The binder covers a patch of an HD domain-containing protein from Burkholderia, where helices bearing aromatic and other nonpolar side chains lie beside glycine-containing loops. The binder is a nanobody of 117 residues.

Target sequence: MAHNRRRFAKEVDMDQLVEKARAFAHAARAGSICKYTGRDMVSRHADIANTLAVHRASPEVVAAGWLLDIHTDTGVPLGMIEHFFGPSVAMLVRDASHYGYENMSTANRAERMAIERERIADVCEEGHGDAVRTLKLAYLIVMTRLIVTCDARFAHTYMREVRRVLGLLVGGHSGLFLLLATQVENYFRTPVPDDSASGAPLANVGMLGSPGKYIQIVDTPVSPLSWH

Starting nanobody: EVQLVESGGGLVQPGRSLTLSCAASGFAVSLYLMGWYRQAPGKQRELVAAILGNLTYYADSVKGRFTISRDNAKNSIYLQMNSLRPEDTALYYCAASDKSKKGRRYWGQGTQVTVSS

A model of the two together, with the target as the first chain:
């Protein structure tokens, strides 16, 4: 009985952790609107957290998914996140969030993205690196869907950048890696409508296809940061 | 225009109490992360207490002695400081974080609290 009660209490505490993160994200982002969809900004983080949850990420990783970018977007200090959610969640949020690149105003987008890739590689050498990779995978899955749907002019640049970072994320959750790799492969395989089908949209953008072999494209993309 | 005006600072003896007030204009305090920061001479500015929706936060050094509160009708926040110690001596700032501007923090001019016999 005592062992079962302790296990049951632990499971309730971890469910409470995710629910607290959800409530915190709603409070911190109240009134913020996603410029792409016109919906509440927090809905993006709901999608990230749900992606993580359906792939059985730990409650701490799911909670961090709710809280991604919250300290840089809203001014919530990392110390406040640590207070409410513990040091593991705060560390995941710190390391998986898009970070402070505004201080590099002289760097162009390609330079900023290269610096972000180096930072990801560095934090992923630490003991929580697989969880950081998993968080980045879920973030990119949600953002690729959003940007491809809502901002076709930027989507091509964004998807090239996702392809470049994808190799750094191999150690993350394998199902999420496969999902993202398939999204990238399908995007670059989408056929261009011919002239006889003028006015037709890009037809039948491939859903999750075969497991992604992907090719590193050697080019020099120049675009703004896309983590909106 | 966002403005924050602190008041209520002063000189008090150790063990006494003091209430700081911050009147805000240009935004609703209920929609922002509001906080009290303090800066002692030669030290970095540190967060003392914050309020976000129904959540309150306190630094360990003040927990149990300080209480942050919000009055939406007066568009103000308060810091009730009890059992004051000499190490609480600092310039106290009201702050608001604007989520529409990537968490840009707006500051008041500060109000001095001095705890000395």
């Amino acid at each position: 009985m005592a062992h079962n009660r302790r296990r049951f209490a632990k499971e309730v505490d971890m469910d409470q952790l995710v629910e607290k993160a959800r409530a915190f994200a709603h409070a911190a982002r109240a009134g913020s609107i996603c410029k792409y969809t016109g919906r509440d900004m927090v809905s993006r983080h709901a999608d990230i957290a749900n992606t993580l949850a359906v792939h059985r990420a730990s409650p701490e990783v799911v909670a961090a998914g709710w809280l991604l970018d919250i300290h840089t977007d809203t001014g919530v200090p990392l110390g406040m996140i640590e207070h409410f959610f513990g040091p593991s969640v705060a560390m995941l949020v710190r390391d998986a969030s898009h970070y402070g690149y505004e201080n590099m105003s002289t760097a162009n987008r390609a330079e900023r993205m290269a610096i972000e890739r180096e930072r990801i590689a560095d934090v992923c050498e630490e003991g929580h690196g697989d969880a950081v990779r998993t968080l980045k995978l879920a973030y990119l899955i949600v953002m690729t869907r959003l940007i491809v749907t809502c901002d076709a002019r930027f989507a091509h640049t964004y998807m090239r950048e996702v392809r470049r970072v994808l190799g750094l994320l191999v150690g993350g959750h394998s199902g999420l890696f496969l999902l993202l790799a398939t999204q990238v492969e399908n995007y670059f395989r989408t056929p261009v409508p011919d002239d006889s089908a003028s006015g037709a949209p890009l037809a039948n953008v491939g859903m999750l296809g075969s497991p992604g072999k992907y090719i590193q494209i050697v080019d020099t993309p120049v675009s703004p940061l896309s983590w909106h | 225009e966002v403005q924050l005006v602190e008041s209520g600072g002063g000189l008090v003896q150790p063990g006494r109490s003091l209430t700081l007030s911050c009147a805000a204009s240009g935004f609703a305090v209920s929609l922002y992360l509001m906080g009290w920061y303090r800066q002692a001479p030669g030290k970095q500015r540190e967060l003392v207490a914050a309020i976000l929706g129904n959540l309150t936060y306190y630094a360990d050094s003040v927990k149990g002695r300080f209480t942050i509160s919000r009055d939406n009708a007066k568009n103000s926040i308060y810091l009730q400081m009890n059992s004051l110690r000499p190490e609480d001596t600092a310039l106290y700032y009201c702050a608001a974080s604007d989520k529409s501007k990537k968490g840009r923090r707006y500051w008041g001019q500060g109000t001095q609290v001095t705890v000395s016999s």

Every structure and binding change here is a computational prediction, not an observation. Numbering runs sequentially along each chain, and residues belong to the binder unless marked as the target's. Each mutant is made from, and compared with, the incumbent, the best design so far.

Q: True or false: L55E+K99H+K102V is predicted to bind less tightly than the starting design.

A: True, far less tightly. Originally, L55 rests against target F24, K99 hydrogen-bonds to the backbone of target A28 and A30, and K102 forms a salt bridge with target D73. The mutant cannot be placed reliably. Removing both lysines and putting a charge beside an aromatic ring are plausible costs.

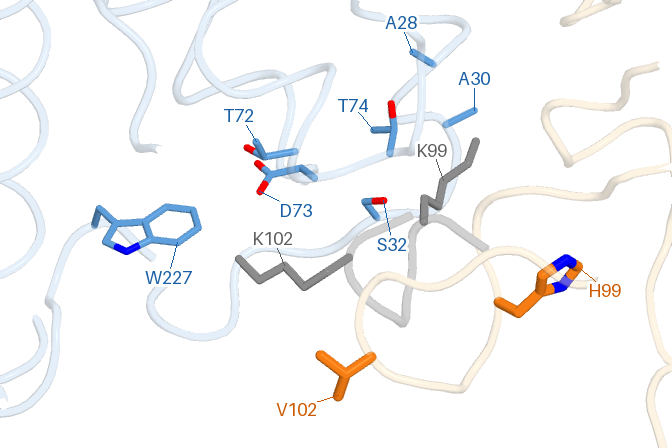
K99H+K102V overlaid on the earlier pose near target A28, A30 and D73, with old side chains gray, new ones orange and target residues blue. In every panel, a dashed line is a polar contact in that particular model; some don't hold up in repeat predictions, and the text doesn't count them.

Q: Any predicted binding benefit from L33I+L55Y?

A: Yes, a large one, and this mutant becomes the incumbent. In CDR1, residue 33 keeps target V76 and trades target M80 for T74. In CDR2, Y55 reaches target A27 and F84 as well as F24, suggesting that a broad ring fills this nonpolar patch better than leucine. Either swap could contribute.

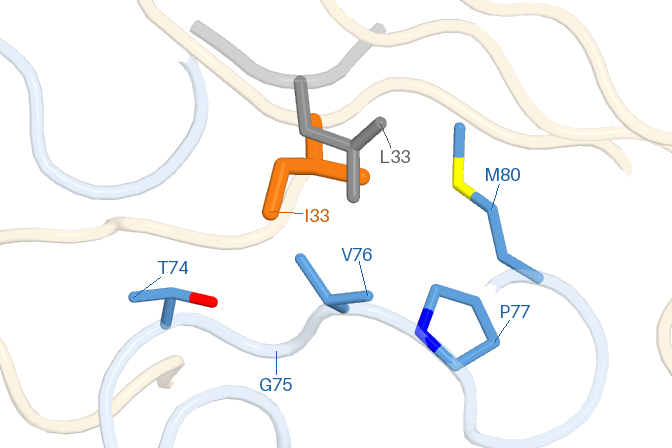
L33I beside target T74, V76 and M80.

Q: Is Y55L+K99H+G103N likely to gain or lose affinity?

A: It is predicted to lose heavily, and its pose is uncertain. The swaps remove the Y55 ring and the lysine lying against target A28 and T74. They also add a side chain at G103 in CDR3, whose backbone bonds to that of target D73. Any of these could hurt.

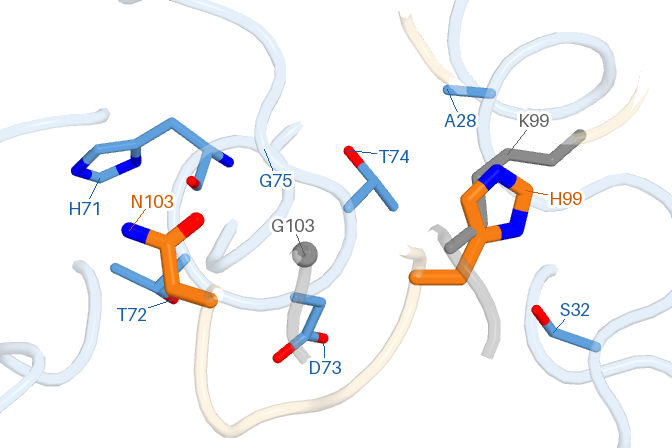
K99H+G103N near target A28, D73 and T74.

Q: Does Y57L+K99Y strengthen predicted binding?

A: No, it gets much weaker, and no dependable pose emerges. In the incumbent, Y57 in CDR2 lies across target G79, M80 and H83, while K99 bonds to the backbone of target A30. Leucine may cover less of the helix, and a rigid tyrosine may fit poorly where a flexible lysine sits.

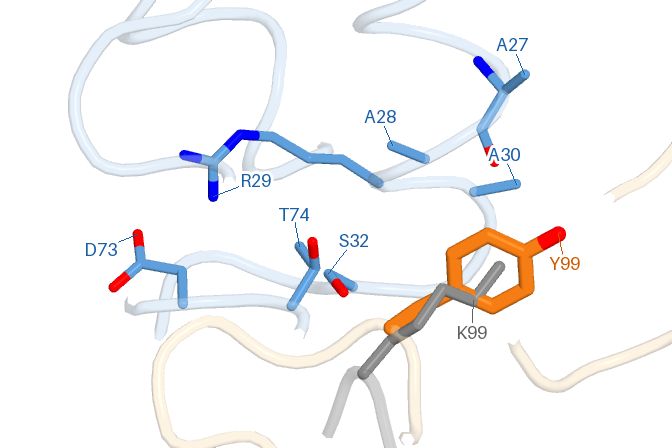
K99Y overlaid on the earlier pose near target A28, A30 and T74.

Q: True or false: L31A+Y55L+S97I is expected to bind less tightly than the incumbent.

A: True, by a wide margin. Residue 31 has no stable contact in either form, and residue 97 meets target G75 in both. L55 keeps target F24 but loses A27 and F84, making it the leading suspect. The backbone bond between G103 and target D73 also disappears.

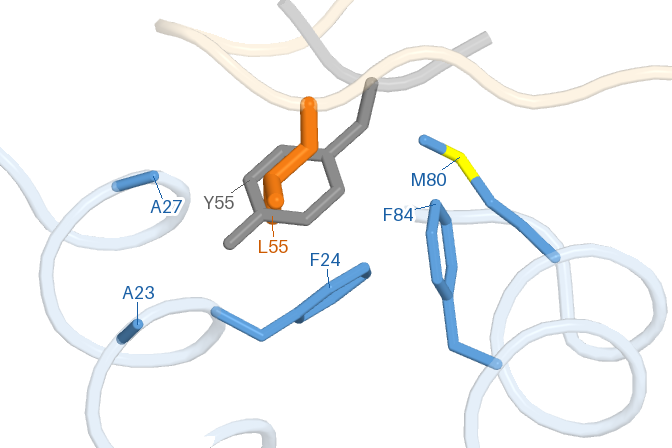
Y55L among target F24, A27 and F84.

Q: Any modelled benefit from G53N+Y57D+R105E?

A: None. It is a severe predicted liability, with no trustworthy pose. G53 has no lasting contact to lose, but acids replace both the ring against target M80 and the CDR3 arginine that bonds to the backbone of target G75. Glutamate's side chain cannot donate such a hydrogen bond, which may be part of the cost.

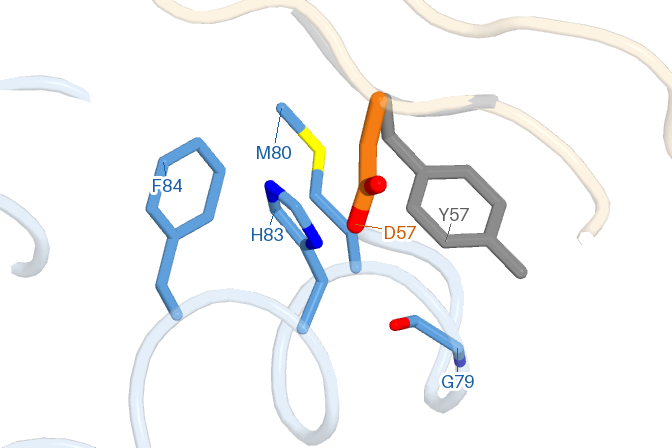
Y57D overlaid on the earlier pose beside target G79, M80 and H83.

Q: Is L31A+G53N+R105K likely to gain or lose affinity?

A: It is predicted to gain, and becomes the incumbent. Residue 31 still makes no stable contact, N53 in CDR2 just grazes target A27, and K105 only brushes target G75 where arginine makes a hydrogen bond. These contacts do not explain the gain.

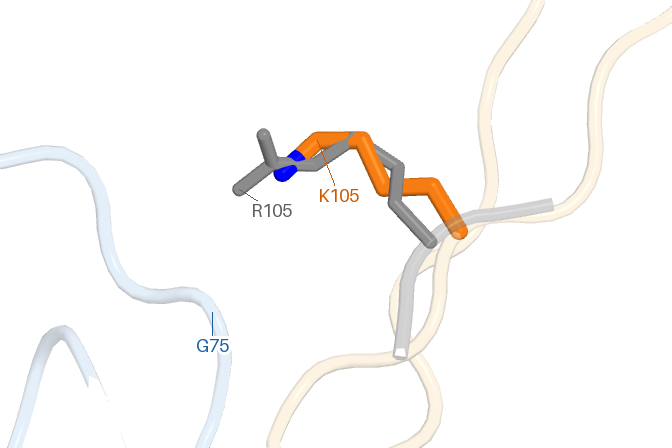
R105K beside target G75.

Q: Does Y58L+S97I+S100L strengthen computed binding?

A: Yes, and all three swaps carry forward. In CDR3, L100 settles against target G31 and S32, where serine has no steady hold, and I97 turns a glancing contact with target G75 into packing. Residue 58 has no persistent contact either way. Larger nonpolar side chains plausibly suit these loops, whose glycines leave the backbone accessible. The gain comes despite losing the G103 bond to target D73.

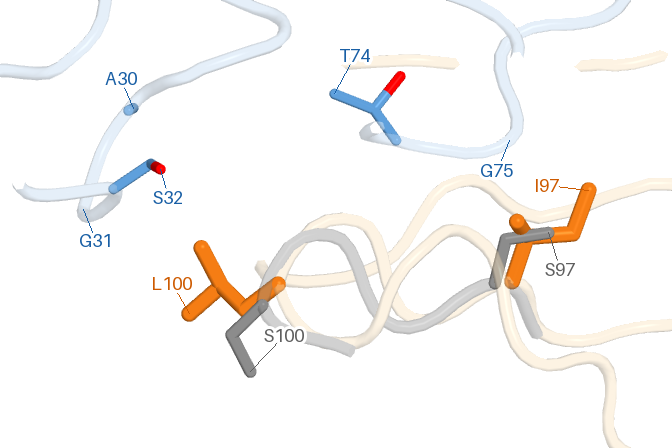
S97I+S100L near target G31, S32 and G75.

Q: True or false: Y57Q+I97L is predicted to bind less tightly than the incumbent.

A: True, much less tightly. Yet Q57 still meets target G79, M80 and H83, and L97 still meets target G75. The missing ring or altered branching may worsen the fit, but the contacts leave the loss unexplained.

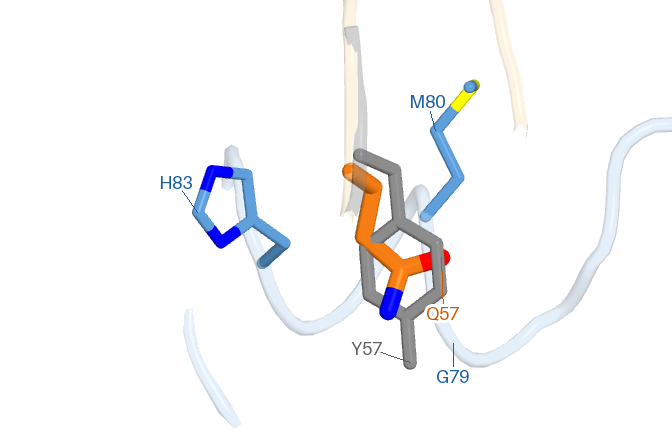
Y57Q beside target G79, M80 and H83.

Q: Any expected binding benefit from N53G+Y55L?

A: None; predicted binding falls sharply. G53 gives up a faint contact with target A27, and L55 also loses A27 while keeping target F24 and F84. New packing by A50 and L52 does not compensate. Leucine seems a poor substitute for the ring, although the swap at 53 may share the blame.

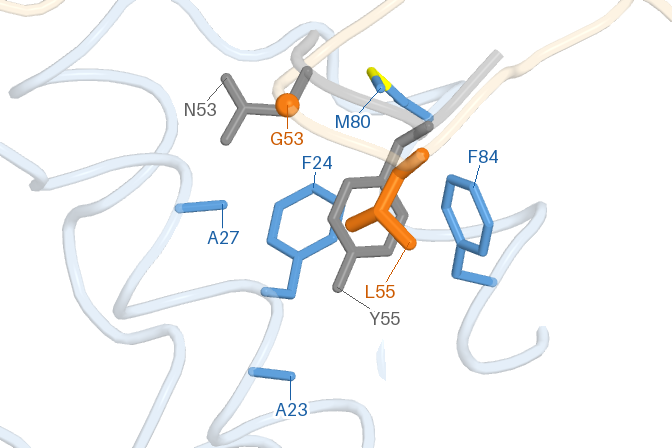
N53G+Y55L near target F24, A27 and F84.

Q: Is N53G+Y55L+L100S likely to gain or lose affinity?

A: A large loss is predicted. Residues 53 and 55 again let go of target A27, and S100 abandons target G31 and S32. K99 also loses its bond to target A30. Since the first two swaps are already very costly together, the share due to L100S is unclear.

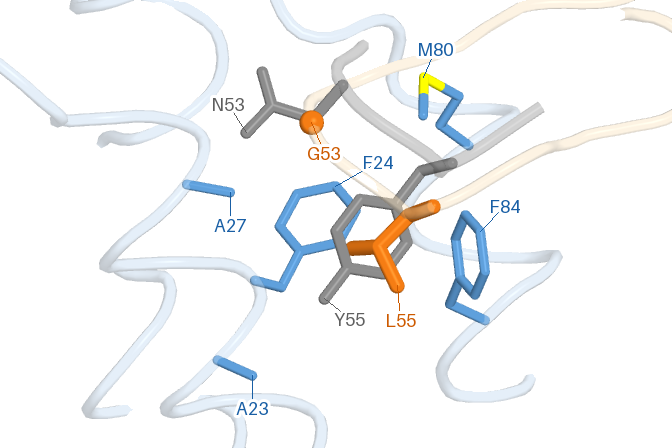
N53G+Y55L with target F24, A27, M80 and F84.

Q: Does A50Q+Y55E+L100F strengthen modelled binding?

A: No, it weakens greatly, and the pose is unresolved. Glutamine adds polar bulk where A50 in CDR2 skims target M80, and phenylalanine replaces the leucine against target G31 and S32. Glutamate at 55 would face target F24 and F84, where burying a charge is probably costly.

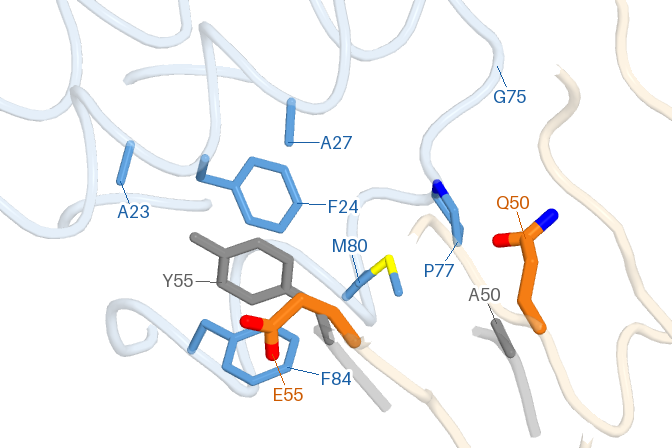
A50Q+Y55E near target F24, M80 and F84.

Q: True or false: Y55V+K99Y+G103N is computed to bind less tightly than the incumbent.

A: True, far less tightly, with no reliable placement. Valine is probably too short to span target F24, A27 and F84. Tyrosine may forfeit the K99 bond to target A30, and asparagine may crowd the spot where G103 skirts target D73, T74 and G75.

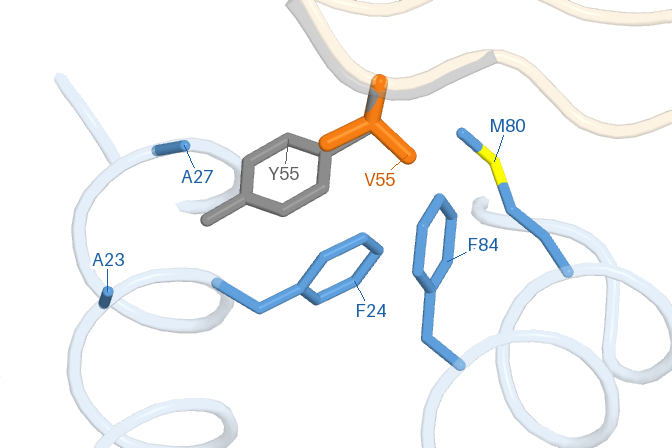
Y55V overlaid on the earlier pose among target F24, A27 and F84.

Q: Any predicted benefit from A50I+L52G+D98H?

A: None. It is a major liability in the prediction, and its binding geometry is uncertain. Glycine removes the CDR2 leucine that covers target F24 and A28, perhaps leaving a gap. The other swaps enlarge residues that only lightly meet target M80 and T74.

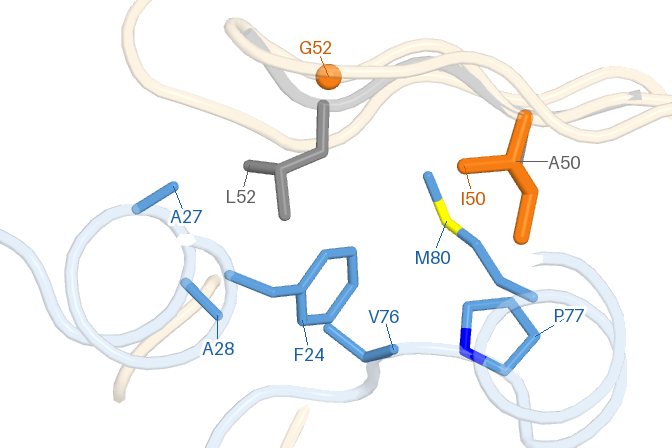
A50I+L52G overlaid on the earlier pose near target F24, A28 and M80.

Q: Is A31K+Y57D+L58Y likely to gain or lose affinity?

A: Likely neither; predicted affinity holds, and the incumbent stays. Residues 31 and 58 remain without stable contacts. D57 loses target G79 but keeps M80 and H83, and adds a hydrogen bond to that histidine, which may offset the missing ring. Because Y57D and G53N are both tolerated here, R105E becomes the likelier culprit in G53N+Y57D+R105E, though the backgrounds differ.

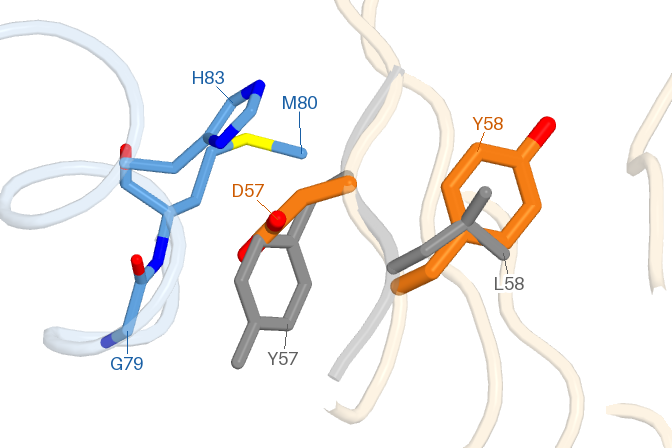
Y57D+L58Y with target G79, M80 and H83.

The best design overall is the starting nanobody with L31A+L33I+G53N+L55Y+Y58L+S97I+S100L+R105K. It is predicted to bind far better than the start, and its interface is modelled with confidence.

Final sequence: EVQLVESGGGLVQPGRSLTLSCAASGFAVSAYIMGWYRQAPGKQRELVAAILNNYTYLADSVKGRFTISRDNAKNSIYLQMNSLRPEDTALYYCAAIDKLKKGRKYWGQGTQVTVSS

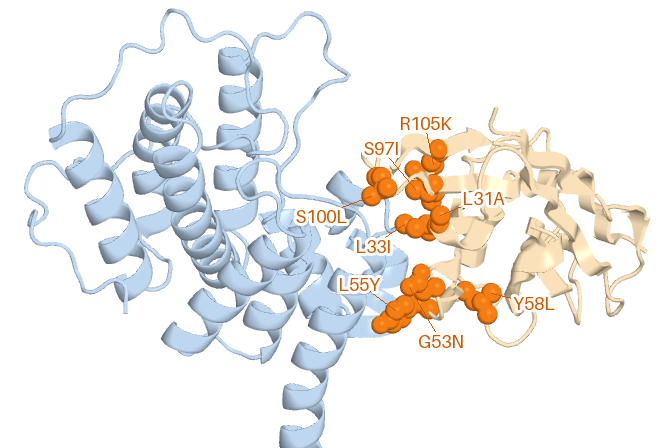
The whole final complex, with the target pale blue, the binder pale orange and side chains that differ from the start as orange spheres.

The predictions favor a binder that covers the target's helices with CDR2: tyrosine at 55 across target F24, A27 and F84, and leucine at 52 against target F24 and A28. Tyrosine at 57 suits target G79, M80 and H83, although a hydrogen-bonding aspartate is tolerated in one combination.

On the target's loops, they favor aliphatic side chains: I33 against target V76, framework L47 against target P77, I97 against target G75, and L100 against target G31 and S32. The hydrogen bonds come from K99, to the backbone of target A30, and from the backbone of K102, to that of target D73.

They disfavor trading Y55 for a smaller or acidic residue, and replacing K99 with histidine or tyrosine. More tentatively, they argue against bulk at 50 or 103, glycine at 52 and glutamate at 105. Every swap is tested alongside others, so each preference remains an inference.